The surface that the binder covers on this target, a DUF3037 domain-containing protein, is made mostly of helices and their adjoining loops. It is rich in alanine and glycine, with leucines and a tryptophan providing larger nonpolar groups and several arginines supplying positive charge. The binder is a 76-residue minibinder that meets this surface with its second and third helices.

Target sequence: MSGRTQGAGAQGAGTPQRGGDKPQRHVFEYALVRVVPRVERGEMFNAGVMVYCRAKSFAAALTHLDEAKLLTLDPGADVAGVRAALHAVEGLCGGGEGAGQAAGDDPGRRFRWLSAPRSAVVQPGPVHTGLTADPHAELERLLDVLVR

Starting binder sequence: GEEEKEKKIKELLKDIAKEVLKEAKDVKKLGEYFKIFWRLLEKYAKKYGVDDDDYELWGKSFELFVSLNRKLDKQQ

A model of the two together, with the target as the first chain:
Amino acid sequence: MSGRTQGAGAQGAGTPQRGGDKPQRHVFEYALVRVVPRVERGEMFNAGVMVYCRAKSFAAALTHLDEAKLLTLDPGADVAGVRAALHAVEGLCGGGEGAGQAAGDDPGRRFRWLSAPRSAVVQPGPVHTGLTADPHAELERLLDVLVR
Amino acid sequence: GEEEKEKKIKELLKDIAKEVLKEAKDVKKLGEYFKIFWRLLEKYAKKYGVDDDDYELWGKSFELFVSLNRKLDKQQ
């Protein structure tokens, strides 16, 4: 064990500086990506997650569109349009296809733009905060738990 | 106030749409299209005196971004 930990113990009272074999946790932010097929009805479902971690210079999103849910809420939905917006969120948040370099490689600005409130079929939920040692793994966990 | 800002944002987005359709007509990659769009967004936000982190601007600009990307994809 690398011995960088200066304390050990149980949660709360015994969770001081983490041990040398435990990765350091950092503040991260996340927002759900929601689909509101008919904005006037307000019915919605989760279709993605965006994560930002300043300490790791990390921003990325994953999406998963359940087309059956979409068509149940709106049989006339523009599925291609919903996919196009979700694709944009994924590609821009993570800086893929050159997007990160275009924004001066500022993942925080990409996250803030994509998480800006809007009244649209594909819209972000509120921004939440947490702690993680691995924002990429946290993004995948949140997708599994909150989007399904 | 809010009516004046809404009008500025509307005109700003019209200018962006014109310029994006010209500059990005041959662009295939999402990231290259985003570079052009974001540069123009910053340029015209400054020109119209709208804060470049204004939430209404950012929300409406994202919708424009997706709409124009679909239009450009069809033209290619």

All structures and changes in binding described here are computed predictions, not measurements. Each trial mutates the best design so far, called the reference, and is compared with it.

## Trial 1: Positions 42 and 59

Mutating Glu42 to Arg in helix 2 and Gly59 to Pro in helix 3 decreases predicted affinity. Glu42 forms a salt bridge with target Arg109, whereas Arg42 puts a like charge beside it. Pro59 gains packing against target Arg118, but proline tends to disrupt helices. Either repulsion or helix strain could explain the result, and the starting design remains the reference.

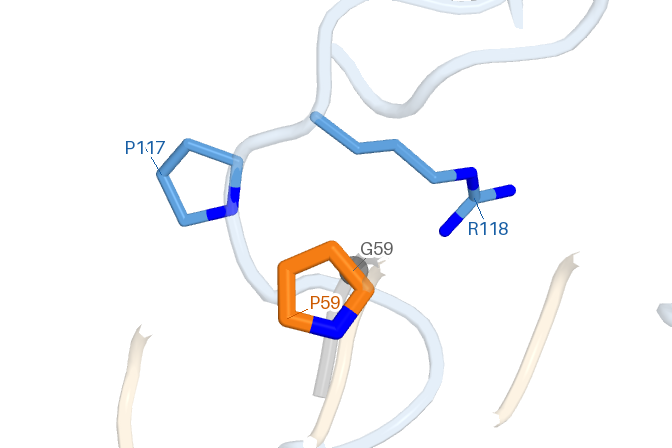
Gly59 to Pro near target Pro117 and Arg118, with the old residue in gray, the new one in orange and target residues in blue. Only one of the repeated predictions is pictured each time, with dashes for its possible hydrogen bonds; the text goes by what most predictions agree on, which may be fewer bonds.

## Trial 2: Position 34

Phe34 to Ile, in helix 2, ranks worse and is dropped. The phenyl ring lies against target Leu92, Ala99 and Trp113, but isoleucine reaches only Leu92. Binder Lys35 also loses contact with target Ala102. Hydrophobicity alone seems insufficient here without the reach of the ring.

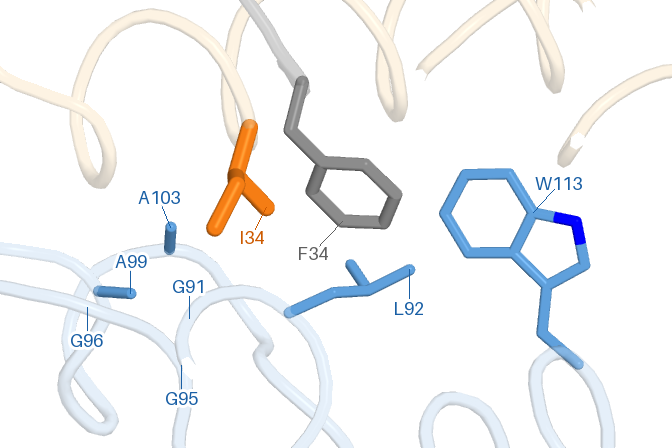
Phe34 to Ile among target residues including Leu92, Ala99 and Trp113.

## Trial 3: Position 63

In helix 3, Glu63 to Tyr is predicted to destabilize the complex. Both side chains rest on target Ala120, so the ring adds no new partner, while binder Phe62 loses contact with target Ala88. Removing a negative charge near target Arg118 may also carry a cost. Glu63 stays.

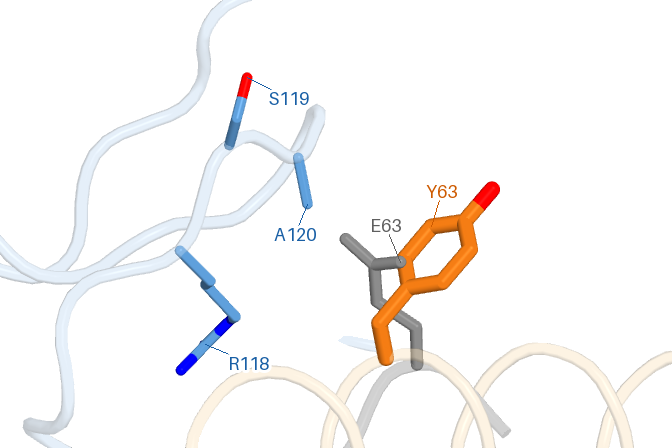
Glu63 to Tyr beside target Arg118, Ser119 and Ala120.

## Trial 4: Position 69

With Asn69 to Tyr, late in helix 3, predicted affinity increases greatly. Asparagine has no consistent partner on the target, and tyrosine only grazes target His87. The new contacts arise around the start of helix 2: binder Leu30 meets His87, Lys29 rests against target Glu97, and binder Glu32 forms a backbone-to-backbone hydrogen bond with Glu97.

The tyrosine's own contact does not explain so large a gain, although the ring may alter how the binder sits. This design becomes the reference.

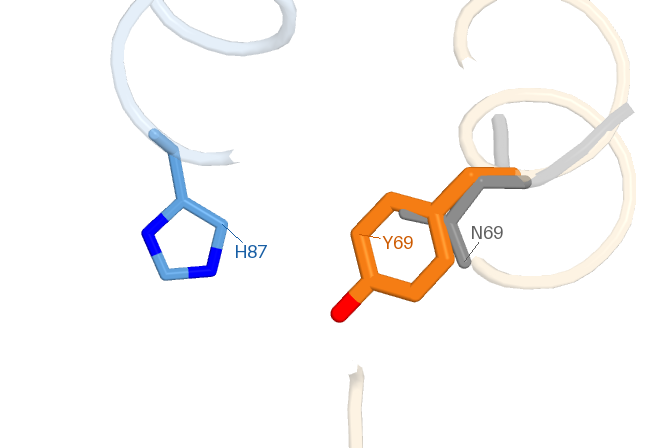
Asn69 to Tyr next to target His87.

## Trial 5: Positions 29 and 34

Lys29 to Glu, in the loop before helix 2, together with Phe34 to Asp is predicted to be severely damaging. Glu29 loses the lysine's contact with target Glu97, and the backbone hydrogen bonds from binder Leu30 and Glu32 to that residue disappear. Asp34 hydrogen-bonds to the backbone of target Ala102 but gives up Ala99, Arg110 and Trp113. Charge repulsion at Glu97 and a carboxylate in a nonpolar site are both plausible causes. Neither mutation is kept.

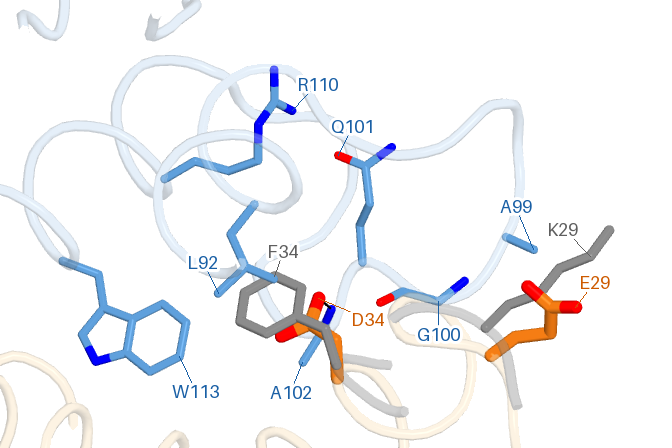
Phe34 to Asp and Lys29 to Glu, with target residues including Leu92, Ala102, Arg110 and Trp113.

## Trial 6: Positions 31 and 69

A design with Gly31 to Asn, early in helix 2, and Tyr69 to Phe ranks far worse and is discarded. Gly31 lies lightly along target residues 96 to 99, whereas Asn31 sits nearer Gly91 and Leu92. Binder residues 29, 30 and 32 all lose their contacts with target Glu97. Phe69 brushes target His87 as tyrosine does. A side chain at position 31 may obstruct the target loop, but the missing tyrosine hydroxyl could also matter.

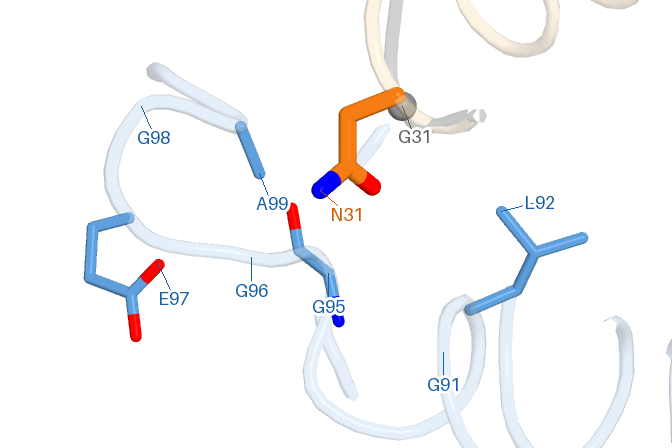
Gly31 to Asn near target Gly91, Leu92 and the stretch from Gly95 to Ala99.

## Trial 7: Positions 31 and 59

Predicted affinity decreases sharply when Gly31 to Asn is paired with Gly59 to Asp. Asp59 gains packing against target Arg118, while Asn31 only skims the target loop and binder Leu30 loses both its contact with target Leu92 and its hydrogen bond to Glu97. The repeated loss casts suspicion on Asn31, though neither trial isolates it. Both glycines stay.

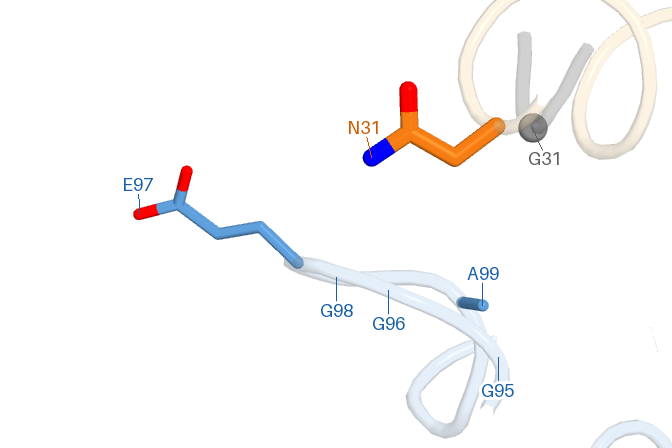
Gly31 to Asn alongside target residues Gly95 through Ala99.

## Trial 8: Position 53

Asp53 to Glu, in the loop before helix 3, is predicted to be damaging. Aspartate scarcely reaches target Arg109, while the longer glutamate forms salt bridges with Arg109 and Arg112. Binder Glu42 also pairs with Arg109. However, binder residues 29, 30 and 32 release target Glu97, suggesting that the new ion pairs come at the expense of fit elsewhere. The reference is unchanged.

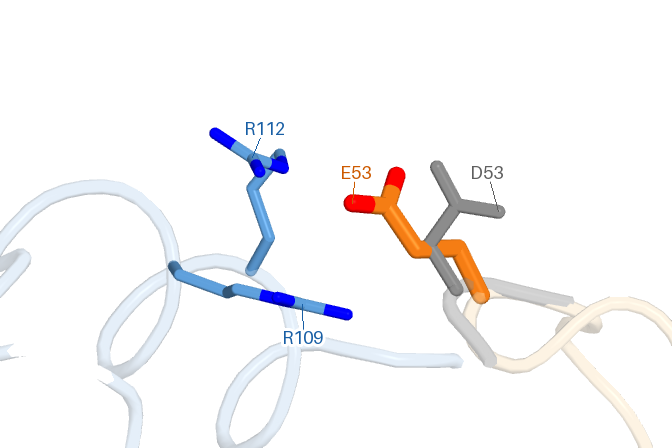
Asp53 to Glu with target Arg109 and Arg112.

## Trial 9: Position 35

Mutating Lys35 to Ser in helix 2 decreases predicted affinity. Lysine lies across target Gly98 and Gln101, whereas serine makes only glancing contacts. Binder Phe34 and Trp38 also lose target Arg110 and Ala103, respectively. The lost packing apparently outweighs a new backbone hydrogen bond between binder Gly31 and target Glu97, and Lys35 is retained.

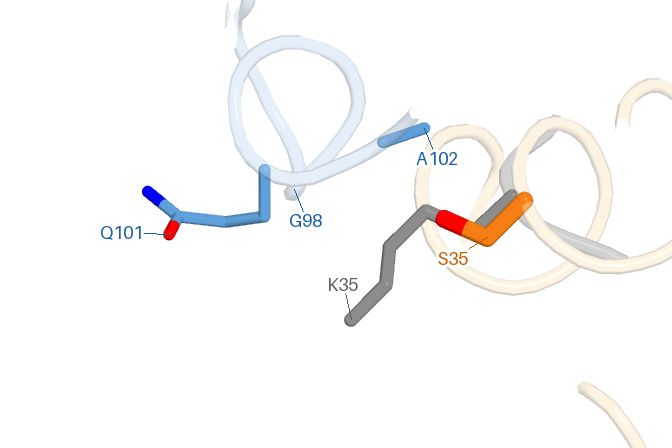
Lys35 to Ser near target Gly98, Gln101 and Ala102.

## Trial 10: Positions 55 and 58

Tyr55 to Lys and Trp58 to Tyr, both in helix 3, are together predicted to be advantageous. Position 55 has only marginal contact before and after. Tyr58 keeps the tryptophan's packing against target Arg112 and Trp113 and its backbone hydrogen bond to Trp113, but exchanges Arg109 for Ala116. Binder Glu42 gains a salt bridge with Arg109, while Lys29 leaves target Glu97.

The smaller ring may free Arg109 to pair with the glutamate, but the contributions of the mutations cannot be separated. Both enter the reference, joining Tyr69.

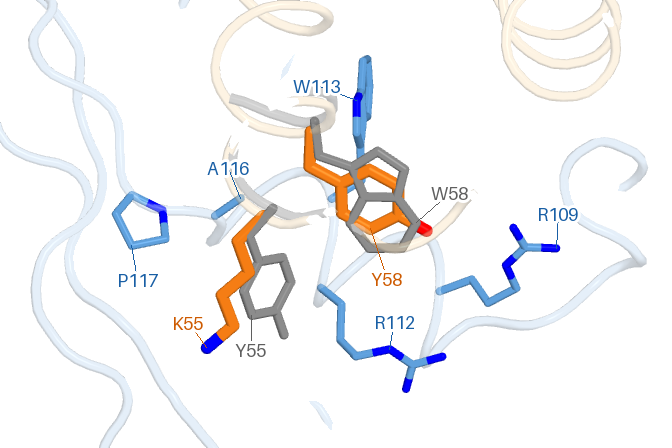
Trp58 to Tyr and Tyr55 to Lys, with target Arg109, Arg112, Trp113, Ala116 and Pro117.

## Trial 11: Position 69

Tyr69 to Glu ranks far worse and is not kept. Tyrosine makes only light contact with target His87, yet the glutamate variant cannot be placed reliably on the target. Its contacts therefore offer no explanation, although the result suggests that this position matters more than its direct contact implies.

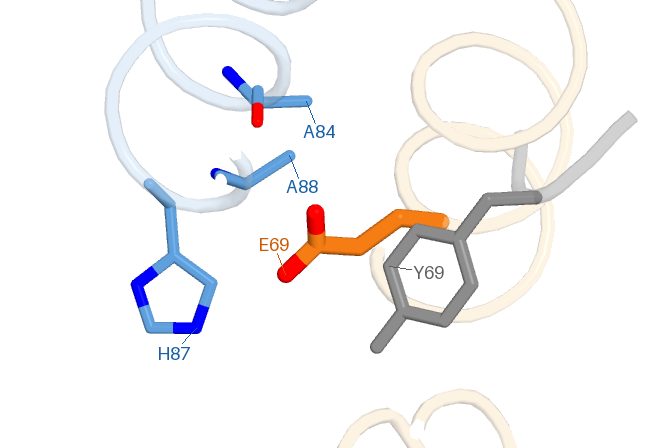
Tyr69 to Glu with target Ala84, His87 and Ala88.

## Trial 12: Position 39

Arg39 to Lys, in helix 2, is predicted to be tolerated, with essentially no change in rank. Neither residue holds a lasting contact with the target, and the positive charge is conserved. Binder Lys35 loses contact with target Ala102 at no evident cost. The reference keeps Arg39.

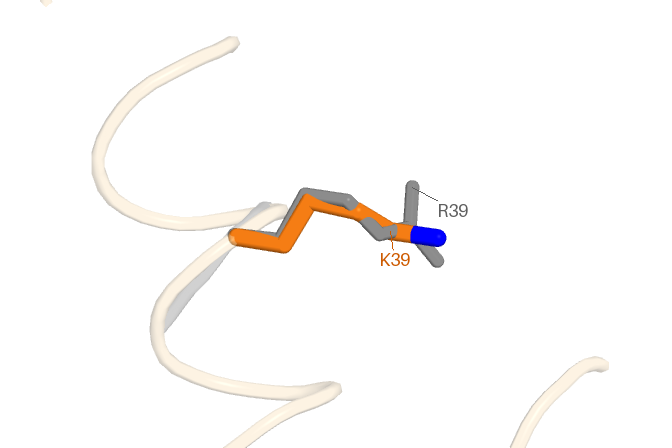
Arg39 to Lys, with no target residue near enough to be drawn.

## Trial 13: Position 30

Leu30 to Ile, at the start of helix 2, leaves predicted affinity about the same. Leucine contacts target His87, Gly91 and Leu92 and makes a backbone hydrogen bond to Glu97. Isoleucine lacks that bond and settles against Ala88 and Leu92. One nonpolar arrangement seems able to replace the other, but with no gain, Leu30 stays.

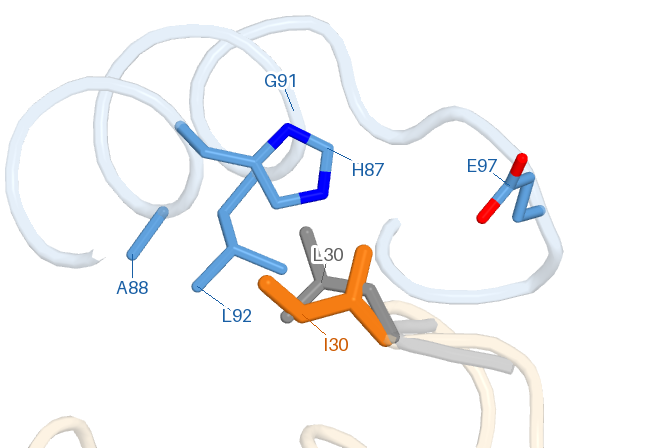
Leu30 to Ile among target His87, Ala88, Gly91, Leu92 and Glu97.

## Trial 14: Positions 31 and 58

Combining Gly31 to Lys with Tyr58 to Trp is predicted to destabilize the complex. The backbone hydrogen bonds from binder residues 30 and 31 to target Glu97 are lost, and Lys31 offers only faint contacts in return. Trp58 again touches target Arg109 in place of Ala116. Crowding at the target loop, the return of the larger ring or both may be responsible, and neither mutation is adopted.

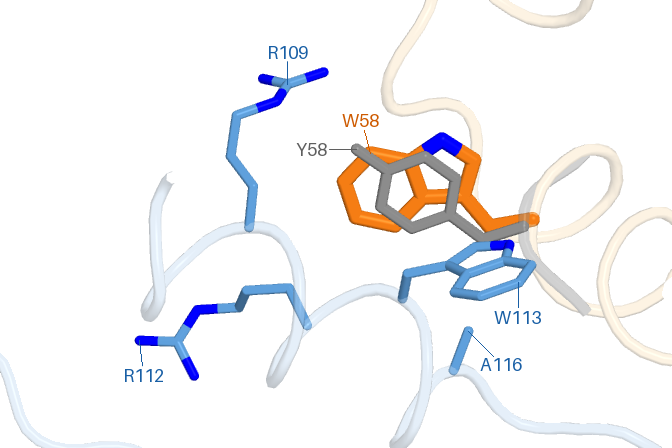
Tyr58 to Trp beside target Arg109, Arg112, Trp113 and Ala116.

## Trial 15: Positions 31 and 70

Gly31 to Glu with Arg70 to Met, late in helix 3, ranks worse. Glu31 rests on target Ala99, but the backbone hydrogen bonds to Glu97 again disappear. Met70 preserves packing against target Gly81 and Ala84 and adds Ala80, yet cannot replace the arginine's salt bridge with Asp78. Both mutations trade polar interactions for packing, apparently at a net cost, and the reference stands.

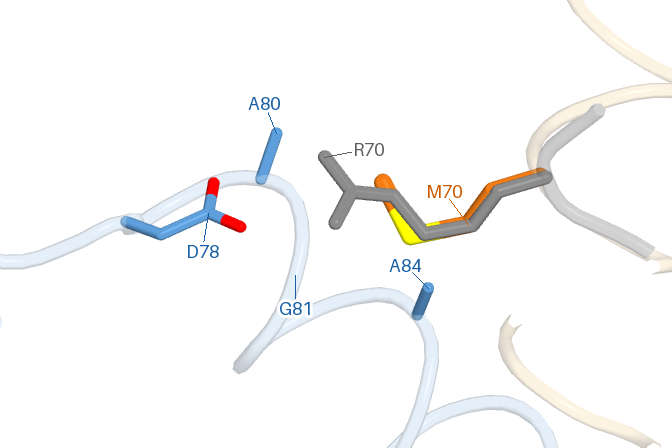
Arg70 to Met near target Asp78, Ala80, Gly81 and Ala84.

## Trial 16: Positions 61 and 70

Ser61 to Phe and Arg70 to His, both in helix 3, together decrease predicted affinity greatly. Phe61 presses against target Trp113 but loses the serine's hydrogen bond to it, and His70 reaches neither target Asp78 nor Ala84. Binder Leu30 and Phe62 also lose some packing. The missing polar interactions, perhaps with crowding by the new phenyl ring, could account for the drop. Both mutations are set aside.

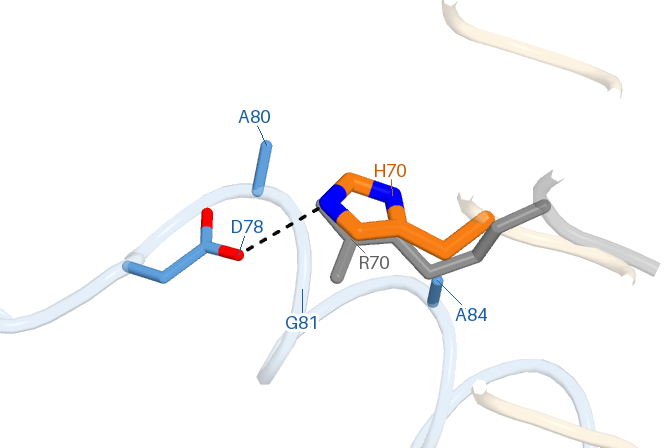
Arg70 to His with target Asp78, Ala80, Gly81 and Ala84.

## Trial 17: Positions 10 and 40

Lys10 to Glu in helix 1 and Leu40 to Ala in helix 2 are predicted to be tolerated, ranking about level with the reference. Neither position engages the target consistently before or after mutation, which probably explains the lack of effect. The pair is not carried forward.

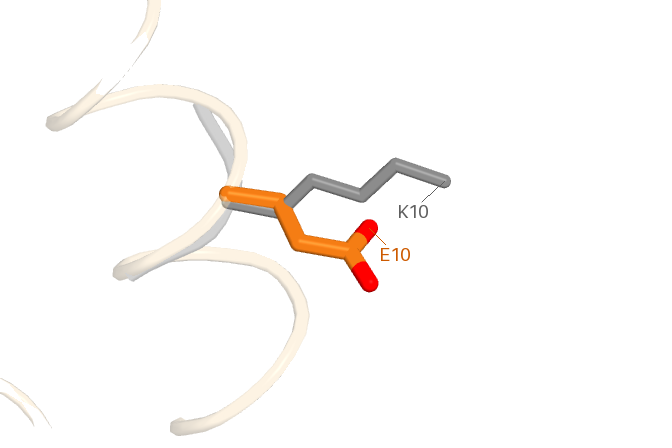
Lys10 to Glu, with no target residue close enough to appear.

## Trial 18: Positions 63 and 65

In helix 3, Glu63 to Tyr with Phe65 to Leu is predicted to destabilize the complex strongly. Tyr63 hydrogen-bonds to the backbone of target Ser119 and Ala120, but forfeits the salt bridge that Glu63 now makes with target Arg118. Leu65 keeps target Leu92 and Trp113 but loses Ala88, and binder Leu30 and Phe34 shed contacts too. Tyr63 alone also ranks worse in trial 3, so it probably contributes, while the share due to Leu65 is uncertain. Neither is kept.

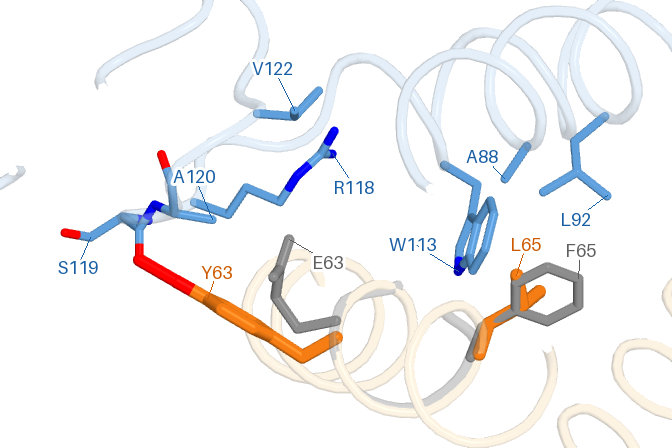
Glu63 to Tyr and Phe65 to Leu, with target residues including Ala88, Leu92, Trp113, Arg118 and Ala120.

## Trial 19: Position 34

With Phe34 to Ser, predicted affinity decreases. In the reference, the ring spans target Leu92, Ala99, Ala102, Arg110 and Trp113, whereas serine only brushes Leu92 and the alanines. Like isoleucine and aspartate, it fails to reach Trp113, supporting the inference that this site suits a large nonpolar side chain. Phe34 remains.

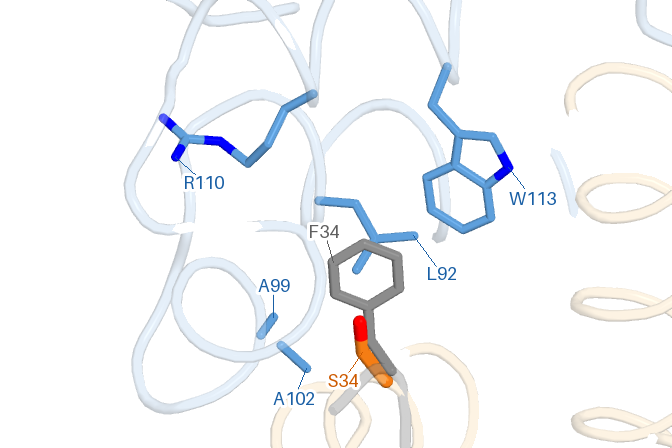
Phe34 to Ser among target Leu92, Ala99, Ala102, Arg110 and Trp113.

## The final design and the target's preferences

The best design overall comes from trial 10 and carries Tyr55 to Lys, Trp58 to Tyr and Asn69 to Tyr. It ranks far better than the starting design, and its interface is predicted with confidence.

Final binder sequence: GEEEKEKKIKELLKDIAKEVLKEAKDVKKLGEYFKIFWRLLEKYAKKYGVDDDDKELYGKSFELFVSLYRKLDKQQ

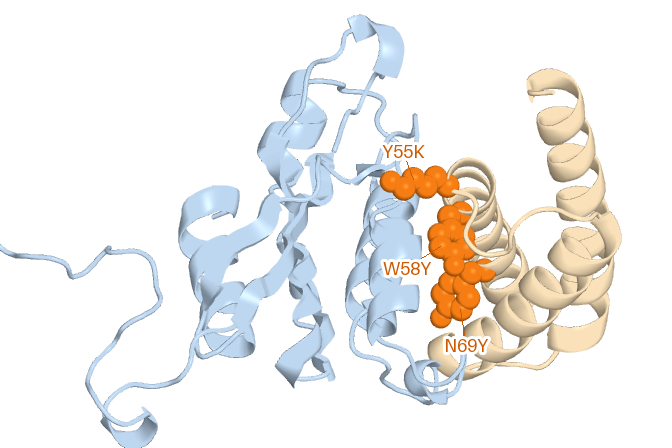
The final complex, with the target in pale blue, the binder in pale orange and side chains that differ from the start as orange spheres.

The predictions favor a binder that covers target Leu92 and Trp113 with large, mostly aromatic side chains, supplied here by Phe34, Trp38, Tyr58, Phe62 and Phe65. The evidence is most direct for Phe34, while Tyr58 is favored in combination with Lys55. Binder position 30 accepts leucine or isoleucine, and position 35 does better with lysine than serine. Tyrosine is strongly preferred to asparagine or glutamate at position 69, despite its slight contact.

Around this center, the favored design matches the target's charges: binder Glu42 and Asp52 pair with target Arg109, Glu63 with target Arg118, and Arg70 with target Asp78. It also keeps small residues where it hydrogen-bonds to the target, with Gly31 at target Glu97 and Ser61 at target Trp113, although their replacements appear only alongside other mutations.

The predictions argue against shrinking Phe34, adding bulk at positions 31 or 61, and removing or reversing the paired charges. They also disfavor adding salt bridges when the binder loses its close fit against the target's Glu97 loop in exchange.